Substitutions in a nanobody against a Lactobacillus capsule phosphatase

The target is the CpsB/CapC family capsule biosynthesis tyrosine phosphatase of Lactobacillus delbrueckii.

Target sequence: MIFQLSCEGITPVIAHPERNAQIIAEPQRLYKFVDDGGLAQVTATSLVGAFGEQVQRTAKEFVKCGLVQVVASDAHTLKNRGFGKIVVLQ

Starting nanobody, numbered sequentially along the chain: QVQLVESGGGLVQAGASLRLSCAASGSIDDDDIFVFGWYRQAPGKQRELVAAIDGIYDAANYADSVKGRFTISRDRAKNMVYLQMNSLKPEDTAVYYCNFQSFGGGDHGESWGQGTQVTVSS

Computed backbone of the complex, before any changes:
């Protein structure tokens, strides 16, 4: 899927992976997605505990590990940051 | 380093409104990842997040106990953060603290204000 979207000039974005139970349990899912050319967008208020401690710790770890390319409240605003055509995956 | 000074606390009756202000000074890079928050601590309780607003899009988040009654906002030009508190209840009695956290460049910075007392009488 990611390679097909990239050939069409579309960048896939996972929104708020720090709130996704499968990614929290298996962070390597996010690592592979980013390694394949996808973007990860963390919700800024996750970093201060707006969604609880587990989400906060996950968000901080993702930022620390370099897995996060964008911190924003809404992935659709990535167009204003030079990412071109995007599709948001939940 | 960011310095924070709260104001606007006081004693009010249940059902009243208050607006808290937080003046931020120091260097804030609007291109950095940062979050302002209001926290509160009632006597004998742990400090809890009340509301948070991000520095990029001003997106707000609220504790369930204050949703619909409190509004967090910013004045970017003045580096002010506000908490509009409507329909106040005695349960809102606490010291309210402004908080700033930055995550730019992988470094974490955090600043707290001194706190401002809000007391809601029944």
């Amino acid at each position: 899927m990611i390679f097909q979207l990239s050939c069409e000039g579309i960048t896939p974005v996972i929104a708020h992976p720090e709130r996704n139970a499968q990614i929290i349990a298996e962070p390597q899912r996010l690592y592979k997605f980013v390694d394949d050319g996808g973007l990860a967008q963390v919700t800024a208020t996750s970093l201060v505990g707006a969604f609880g401690e587990q989400v906060q710790r996950t968000a901080k770890e993702f930022v620390k590990c370099g897995l996060v390319q964008v911190v924003a409240s809404d992935a659709h605003t990535l167009k204003n940051r030079g990412f071109g055509k995007i599709v948001v995956l939940q | 380093q960011v310095q924070l000074v709260e104001s606007g606390g006081g004693l009010v009756q249940a059902g009243a409104s208050l607006r808290l202000s937080c003046a931020a000074s120091g260097s804030i890079d609007d291109d950095d990842i940062f979050v302002f928050g209001w926290y509160r601590q009632a006597p004998g309780k742990q400090r809890e997040l009340v509301a948070a607003i991000d520095g990029i899009y001003d997106a707000a988040n609220y504790a369930d106990s204050v949703k619909g009654r409190f509004t967090i906002s910013r004045d970017r030009a003045k580096n002010m953060v506000y908490l509009q508190m409507n329909s106040l209840k005695p349960e809102d009695t606490a010291v309210y603290y402004c908080n700033f956290q930055s995550f730019g460049g992988g470094d974490h910075g955090e600043s707290w204000g001194q706190g401002t007392q809000v007391t809601v009488s029944s």

All structures and outcomes here are computed predictions, and none has been measured in the laboratory.

Variant 1. The binder's Ile56 (CDR2) grazes target Val71 and Arg81, while Gly105 (CDR3) has no steady contact. Are isoleucine 56 to tyrosine and glycine 105 to glutamine expected to increase affinity? Prediction: No, little change is expected, and the starting design remains the baseline. Gln105 reaches target Gly66, but Tyr56 finds no lasting partner, so the added bulk seems to contribute little.

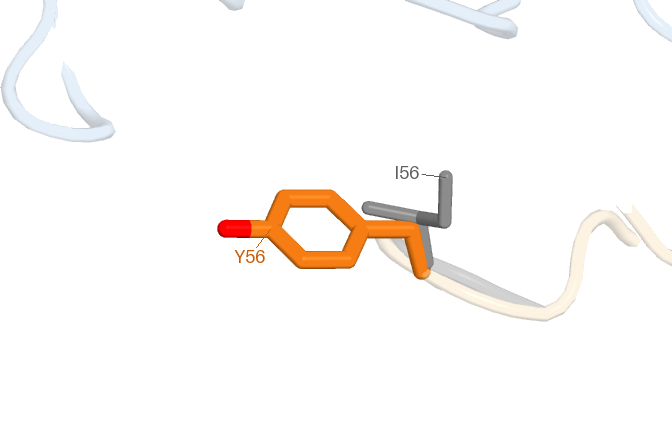
Isoleucine 56 to tyrosine, with the old binder laid onto the new pose; close-ups show old side chains gray, new ones orange and target residues blue, though none is near enough here. Dashes in these pictures mark polar contacts in a single prediction; the text follows the consensus of the predictions, so the two can differ.

Variant 2. In CDR2, Ala59 brushes target Thr45 and Ser73, while Asn61 hydrogen-bonds to Thr45 and rests against it, Ala50 and Phe51. Do alanine 59 to glutamate and asparagine 61 to serine compromise predicted binding? Prediction: No, they strengthen it, giving a new baseline. Ser61 keeps only the Thr45 bond and packing, and Glu59 grazes target Thr45 and Ala72. A shorter polar side chain may fit better beside Thr45, though either substitution could be responsible.

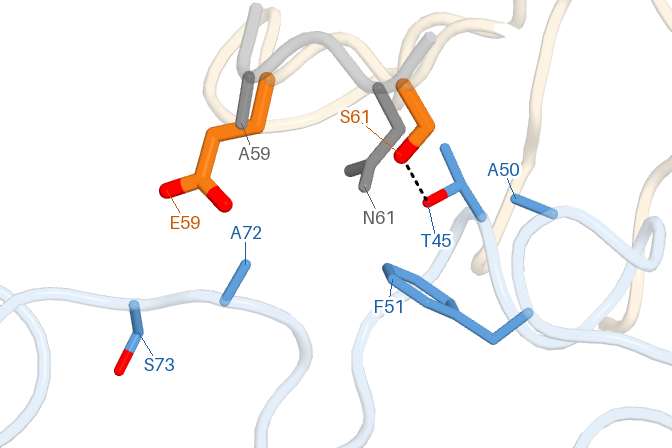
Asparagine 61 to serine and alanine 59 to glutamate, with target Thr45, Ala50 and Phe51.

Variant 3. The binder's Ile56 skims target Val71, and Tyr57 lies against Val71 and Ala72. Would skipping isoleucine 56 to tyrosine with tyrosine 57 to asparagine mean missing a better predicted binder? Prediction: Yes, the pair improves modelled binding and is carried forward. Tyr56 now meets target Ala72, which Asn57 only brushes. Tyr56 brought no gain in variant 1, so it may need the room a smaller neighbor leaves.

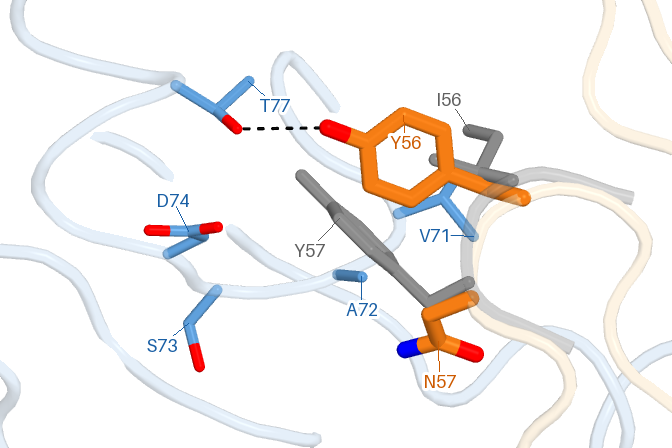
Tyrosine 57 to asparagine and isoleucine 56 to tyrosine, with target Val71, Ala72 and Thr77.

Variant 4. The binder's Val35 (CDR1) sits against target Ala44 and Val48, Asp54 (CDR2) against Ala44, and Tyr56 against Ala72. Briefly, what do valine 35 to alanine, aspartate 54 to glutamate and tyrosine 56 to isoleucine do to modelled binding? Prediction: They impair it severely, and the baseline stands. No reliable binding arrangement emerges. Alanine may leave a hydrophobic gap against the target helix, but the three effects cannot be separated.

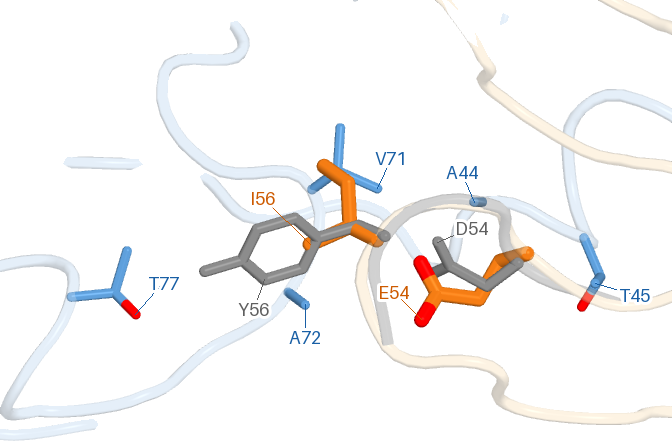
Aspartate 54 to glutamate and tyrosine 56 to isoleucine, laid onto the earlier pose, with target Ala44, Val71 and Ala72.

Variant 5. The binder's Val35 touches target Ala44 and Val48, and Phe103 (CDR3) covers Leu47. Is valine 35 to leucine with phenylalanine 103 to methionine an upgrade? Prediction: No, it is a large computed downgrade and is discarded. The complex cannot be modelled with confidence. Both replacements are hydrophobic, which suggests that this patch also demands a particular shape.

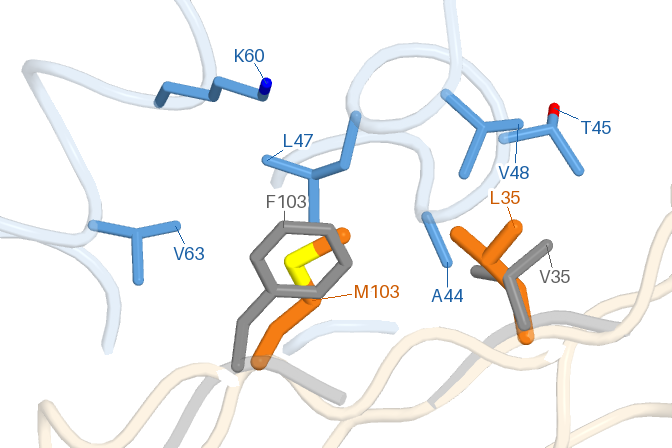
Valine 35 to leucine and phenylalanine 103 to methionine, laid onto the earlier pose, with target Ala44, Leu47 and Val48.

Variant 6. Neither Asp32 (CDR1) nor Gly105 of the binder holds a steady contact. Do aspartate 32 to asparagine and glycine 105 to glutamine give better predicted affinity than the baseline? Prediction: Yes, and both are retained. Asn32 grazes target Val70 and Val71, Gln105 meets Gly66, and the binder's Ile33 trades Val63 and Val71 for Ala44 and Val70. Gln105 made the same contact without benefit in variant 1, so removing a charge near the target's valines may matter.

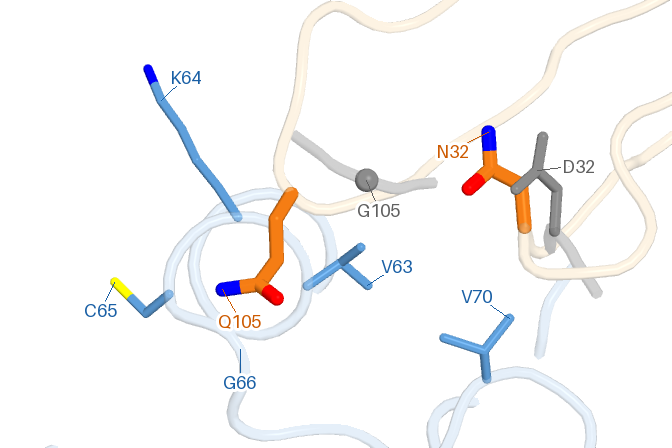
Glycine 105 to glutamine and aspartate 32 to asparagine, with the old binder laid onto the new pose, near target Gly66 and Val70.

Variant 7. The binder's Tyr56 now lies against target Val71 and Ser73 and hydrogen-bonds to Thr77, while Gly104 (CDR3) skims Val63 and Lys64. Are tyrosine 56 to phenylalanine and glycine 104 to aspartate expected to increase affinity? Prediction: No, a large decrease is expected, so neither is kept. Phe56 contacts target Val70, Val71, Ala72 and Arg81 but lacks the hydroxyl that bonded Thr77. Asp104 finds no partner, and giving up glycine may also strain the loop.

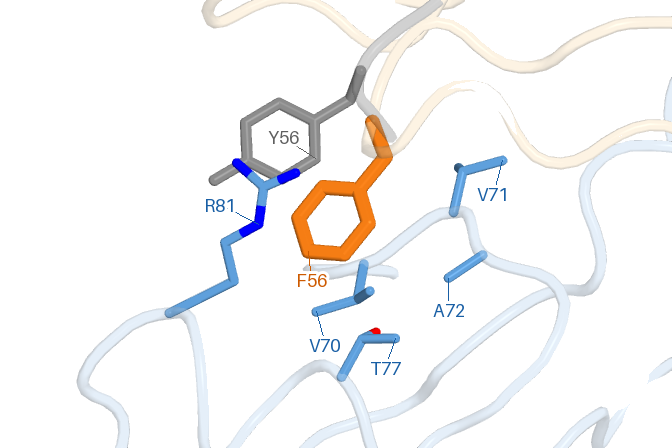
Tyrosine 56 to phenylalanine, with the old binder laid onto the new pose, near target Val71, Thr77 and Arg81.

Variant 8. The binder's Asp54 rests on target Ala44, and Tyr56 bonds to Thr77. Do aspartate 54 to tryptophan and tyrosine 56 to tryptophan compromise predicted binding? Prediction: Yes, severely, and the baseline stays. The nanobody docks differently, with Trp54 on target Ala44, Leu47 and Val48, and Trp56 just reaching Ala44. Two large rings probably cannot fit the earlier arrangement.

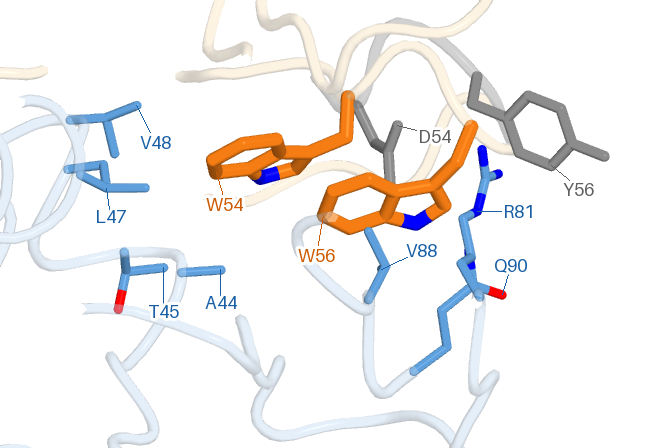
Tryptophan substitutions at 54 and 56, with the old binder laid onto the new pose, near target Ala44, Leu47 and Val48.

Variant 9. The binder's Glu59 brushes target Thr45, to which Ser61 hydrogen-bonds. Would skipping glutamate 59 to asparagine with serine 61 to glutamate mean missing a better predicted binder? Prediction: No, modelled binding declines sharply, and the pair is dropped. Asn59 grazes target Thr45 and Ser73. Glu61 spreads over Thr45, Ala50 and Phe51 without the hydrogen bond, plausibly leaving a charge poorly compensated on a largely nonpolar surface.

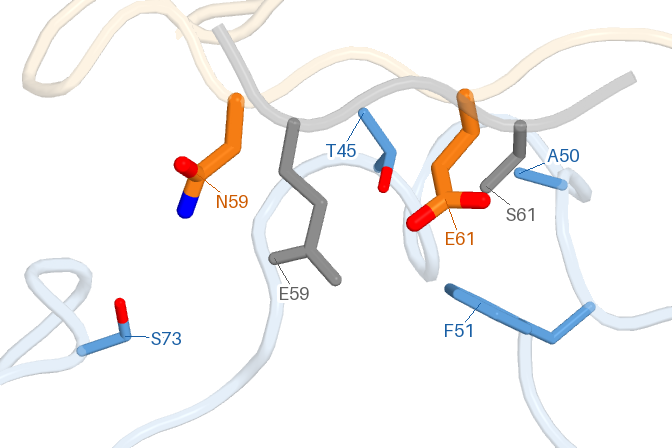
Serine 61 to glutamate and glutamate 59 to asparagine, with target Thr45, Ala50, Phe51 and Ser73.

Variant 10. The binder's Asn32 skims target Val70 and Val71, and Val35 meets Ala44 and Val48. Briefly, how do asparagine 32 to glycine and valine 35 to isoleucine affect modelled binding? Prediction: They impair it greatly and are not kept. Gly32 loses touch with the target. Ile35 adds Leu47, while the binder's Ile33 loses Ala44, Leu47 and Val70 and gains Val71. Even one extra carbon may displace a neighbor, although Gly32 could also loosen the loop.

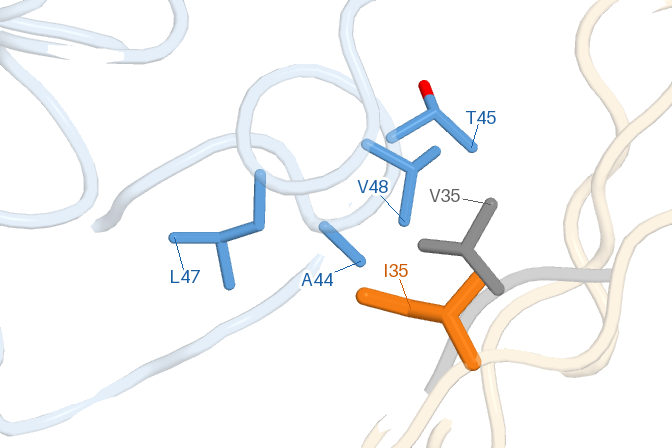
Valine 35 to isoleucine, with target Ala44, Leu47 and Val48.

Variant 11. The binder's Ile33 (CDR1) nestles against target Ala44, Leu47 and Val70, and Asp54 against Ala44. Is isoleucine 33 to aspartate with aspartate 54 to glycine an upgrade? Prediction: No, it is a steep computed downgrade, leaving the baseline unchanged. The binder shifts, with Asp33 bonding to the backbone of target Ala44 and Ser73 and Gly54 grazing Thr45. Binder Glu59 gains a salt bridge to target Arg19, but Ser61 and Ala52 leave Thr45. The new polar links apparently cannot replace the earlier fit.

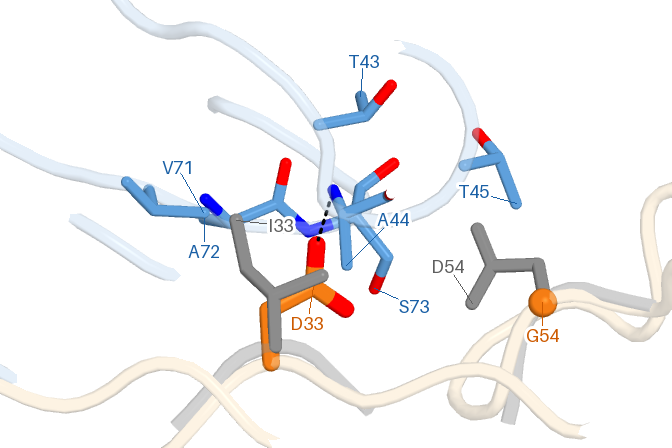
Isoleucine 33 to aspartate and aspartate 54 to glycine, with the old binder laid onto the new pose, near target Ala44, Thr45 and Ser73.

Variant 12. The binder's Asn32 lightly touches target Val70 and Val71, and Val35 sits on Ala44 and Val48. Do asparagine 32 to tyrosine and valine 35 to phenylalanine give better predicted affinity than the baseline? Prediction: No, much poorer, and both are discarded. No dependable complex is obtained. A ring at 35 may be too large for the space against the target helix.

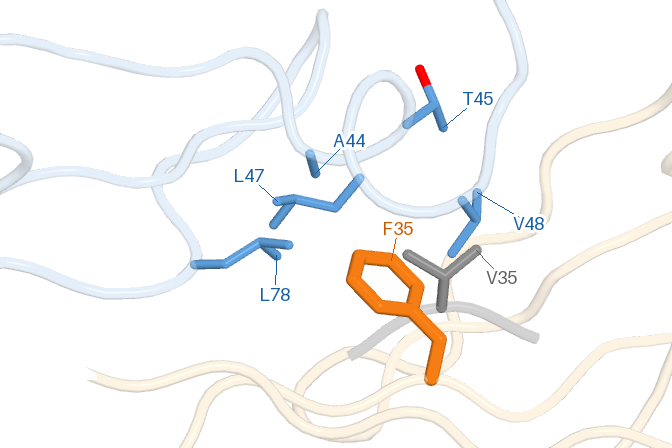
Valine 35 to phenylalanine, with target Ala44, Leu47 and Val48.

Variant 13. The binder's Val35 contacts target Ala44 and Val48, Ala52 (CDR2) contacts Thr45, and Tyr56 bonds to Thr77. Are valine 35 to methionine, alanine 52 to arginine and tyrosine 56 to tryptophan expected to increase affinity? Prediction: No, a large decrease is expected, and the baseline holds. The binder's placement becomes uncertain. All three side chains grow, so crowding is a reasonable guess.

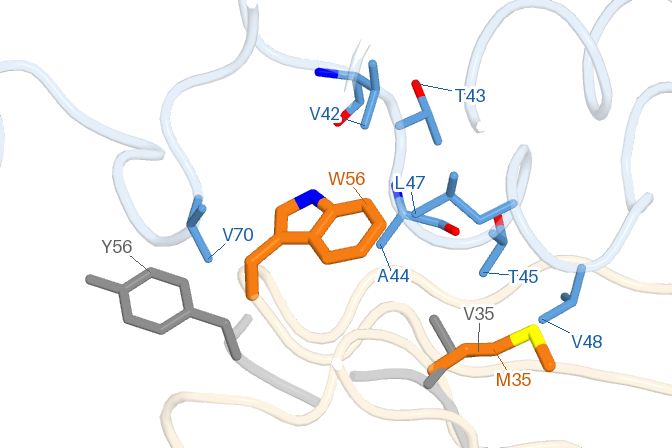
Tyrosine 56 to tryptophan and valine 35 to methionine, laid onto the earlier pose, with target Ala44, Val48 and Val70.

Variant 14. The binder's Ile33 touches target Ala44, Leu47 and Val70, while Phe34 (CDR1) and Glu110 (CDR3) have no stable partners. Do isoleucine 33 to tyrosine, phenylalanine 34 to asparagine and glutamate 110 to glutamine compromise predicted binding? Prediction: No, they strengthen it and form the new baseline. Tyr33 keeps those contacts, adds target Val42, Val63, Val68 and Gln69, and hydrogen-bonds to the backbone of Val42 and Gln69. A ring with a polar tip suits a hydrophobic pocket edged by available backbone. Asn34 and Gln110 make no steady contact, so Tyr33 is the likeliest contributor, though it is not tested alone.

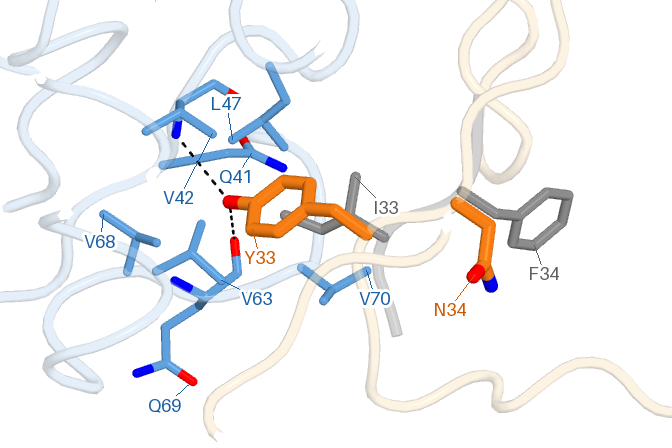
Isoleucine 33 to tyrosine and phenylalanine 34 to asparagine, with target Val42, Leu47, Val63, Val68, Gln69 and Val70.

Variant 15. The binder's Asn57 has no steady contact, and Gly104 brushes target Val63. Would skipping asparagine 57 to aspartate with glycine 104 to methionine mean missing a better predicted binder? Prediction: No, modelled binding falls sharply, and the pair is dropped. Asp57 stays unengaged and Met104 still only brushes Val63. Binder Gln105 gains a bond to target Lys64's backbone, but Ser61 loses Thr45, suggesting an indirect cost across the interface.

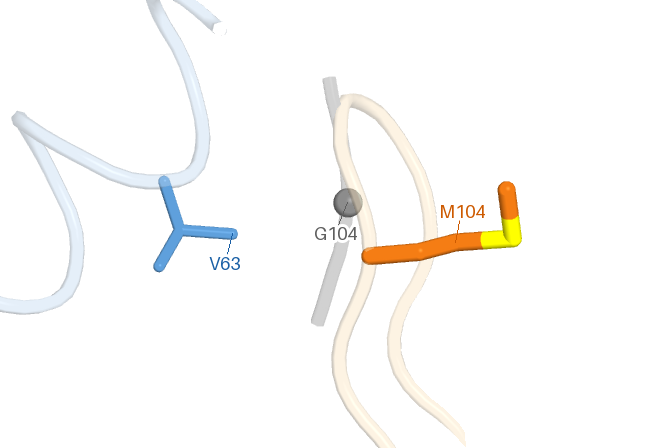
Glycine 104 to methionine, with target Val63.

Variant 16. In CDR3, Gly104 grazes target Val63, while Gly106 and Gly109 have no lasting contacts. Briefly, what do glycine 104 to methionine, glycine 106 to tyrosine and glycine 109 to serine do to modelled binding? Prediction: They impair it greatly, and the baseline stays. None of the new side chains engages the target. The binder shifts, and its Tyr33 loses the bond to target Val42 and contact with Ala44 and Val68. The loop may need backbone shapes that glycine adopts most easily.

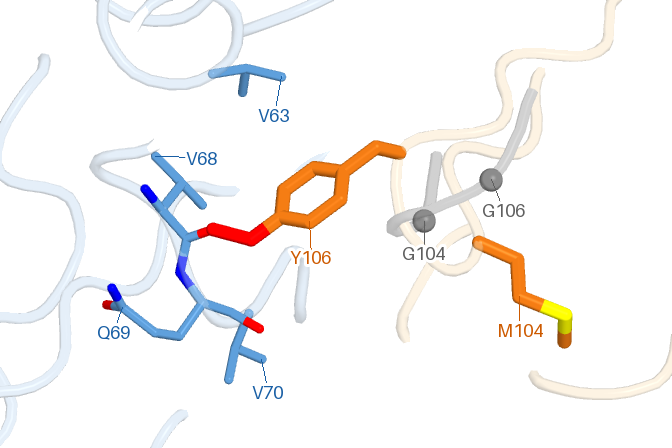
Glycine 106 to tyrosine and glycine 104 to methionine, with the old binder laid onto the new pose, near target Val63 and Val68.

Variant 17. The binder's Asp54 rests on target Ala44, and Ser61 bonds to Thr45. Is aspartate 54 to threonine with serine 61 to methionine an upgrade? Prediction: No, it is a major computed downgrade and is not kept. Thr54 only skims Ala44, while Met61 covers Ala44 and Thr45 without the hydrogen bond. The binder moves and its Tyr33 loses target Val42 and Ala44, a cost that new hydrogen bonds elsewhere apparently fail to repay.

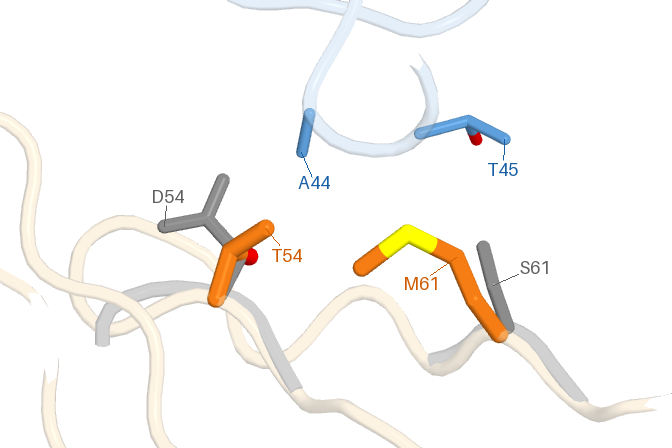
Serine 61 to methionine and aspartate 54 to threonine, with the old binder laid onto the new pose, near target Ala44 and Thr45.

Variant 18. Neither Ala60 (CDR2) nor Gly106 of the binder steadily touches the target. Do alanine 60 to proline and glycine 106 to tyrosine give better predicted affinity than the baseline? Prediction: No, far poorer, so the baseline stands. Pro60 grazes target Ser73 and Tyr106 finds no partner, while binder Tyr33 loses Val42 and Ala44. The substituted residues' own contacts do not explain the drop, though both restrict the backbone.

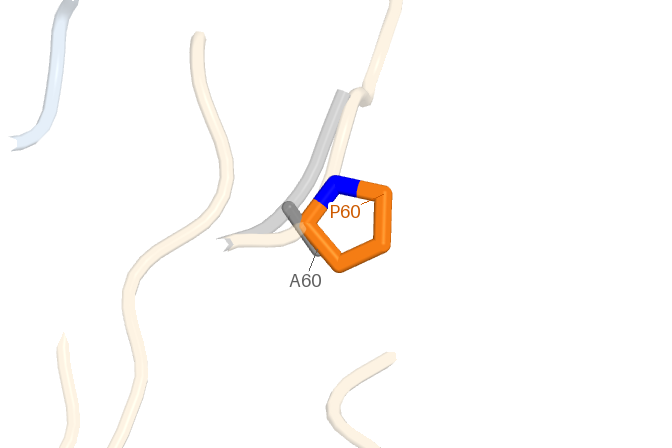
Alanine 60 to proline, with the old binder laid onto the new pose and no target residue near enough to draw.

Variant 19. The binder's Tyr33 fills its pocket and bonds to target Val42 and Gln69, Asp54 meets Ala44, and Ser61 bonds to Thr45. Are tyrosine 33 to isoleucine, aspartate 54 to glutamate and serine 61 to asparagine expected to increase affinity? Prediction: No, a large decrease is expected, and none is kept. Ile33 reaches only target Ala44 and Leu47, Glu54 stays on Ala44, and Asn61 touches Thr45 and Ala50 without a hydrogen bond. Lost pocket filling and hydrogen bonding probably both contribute.

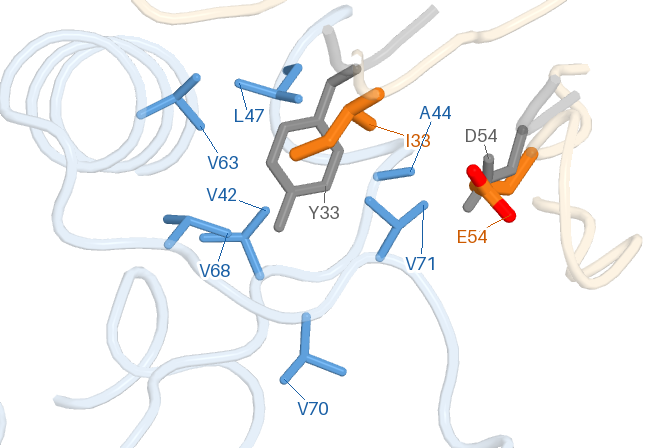
Tyrosine 33 to isoleucine and aspartate 54 to glutamate, with target Val42, Ala44 and Leu47.

The best design overall is variant 14, which also carries the substitutions of variants 2, 3 and 6. It is predicted to bind far better than the starting nanobody, with moderate confidence in the modelled interface.

Final sequence: QVQLVESGGGLVQAGASLRLSCAASGSIDDDNYNVFGWYRQAPGKQRELVAAIDGYNDEASYADSVKGRFTISRDRAKNMVYLQMNSLKPEDTAVYYCNFQSFGQGDHGQSWGQGTQVTVSS

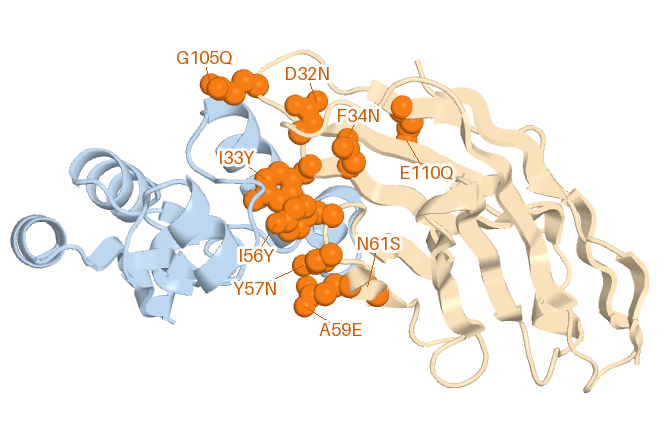
The whole final complex, with the target pale blue, the binder pale orange and side chains that differ from the start as orange spheres.

The predictions favor a binder that fits closely against the target's helical Ala44, Thr45, Leu47 and Val48 and reaches into the neighboring valine-rich pocket. At binder position 33, they favor tyrosine, whose ring meets the hydrophobic lining while hydrogen bonds form to the backbone of target Val42 and Gln69. Around the helix, they favor compact side chains: Val35 against target Ala44 and Val48, Ala52 against Thr45, Asp54 against Ala44, and Ser61 hydrogen-bonded to Thr45. The binder's aromatic Phe103 covers target Leu47, Val48 and Lys60, and Tyr56 meets Val71. Binder Leu49, Gln101 and Gln105 complete the interface at target Ala50, Val48 and Gly66, respectively.

The predictions discourage resizing binder Val35, replacing Asp54, lengthening Ser61, putting a charge at 33 or tryptophan at 56, and replacing Gly104 or Gly106. Every variant combines substitutions, so these preferences are inferred from patterns. Extra contacts often fail to help in these models, especially when the binder's Tyr33 or Ser61 loses its hydrogen bonding.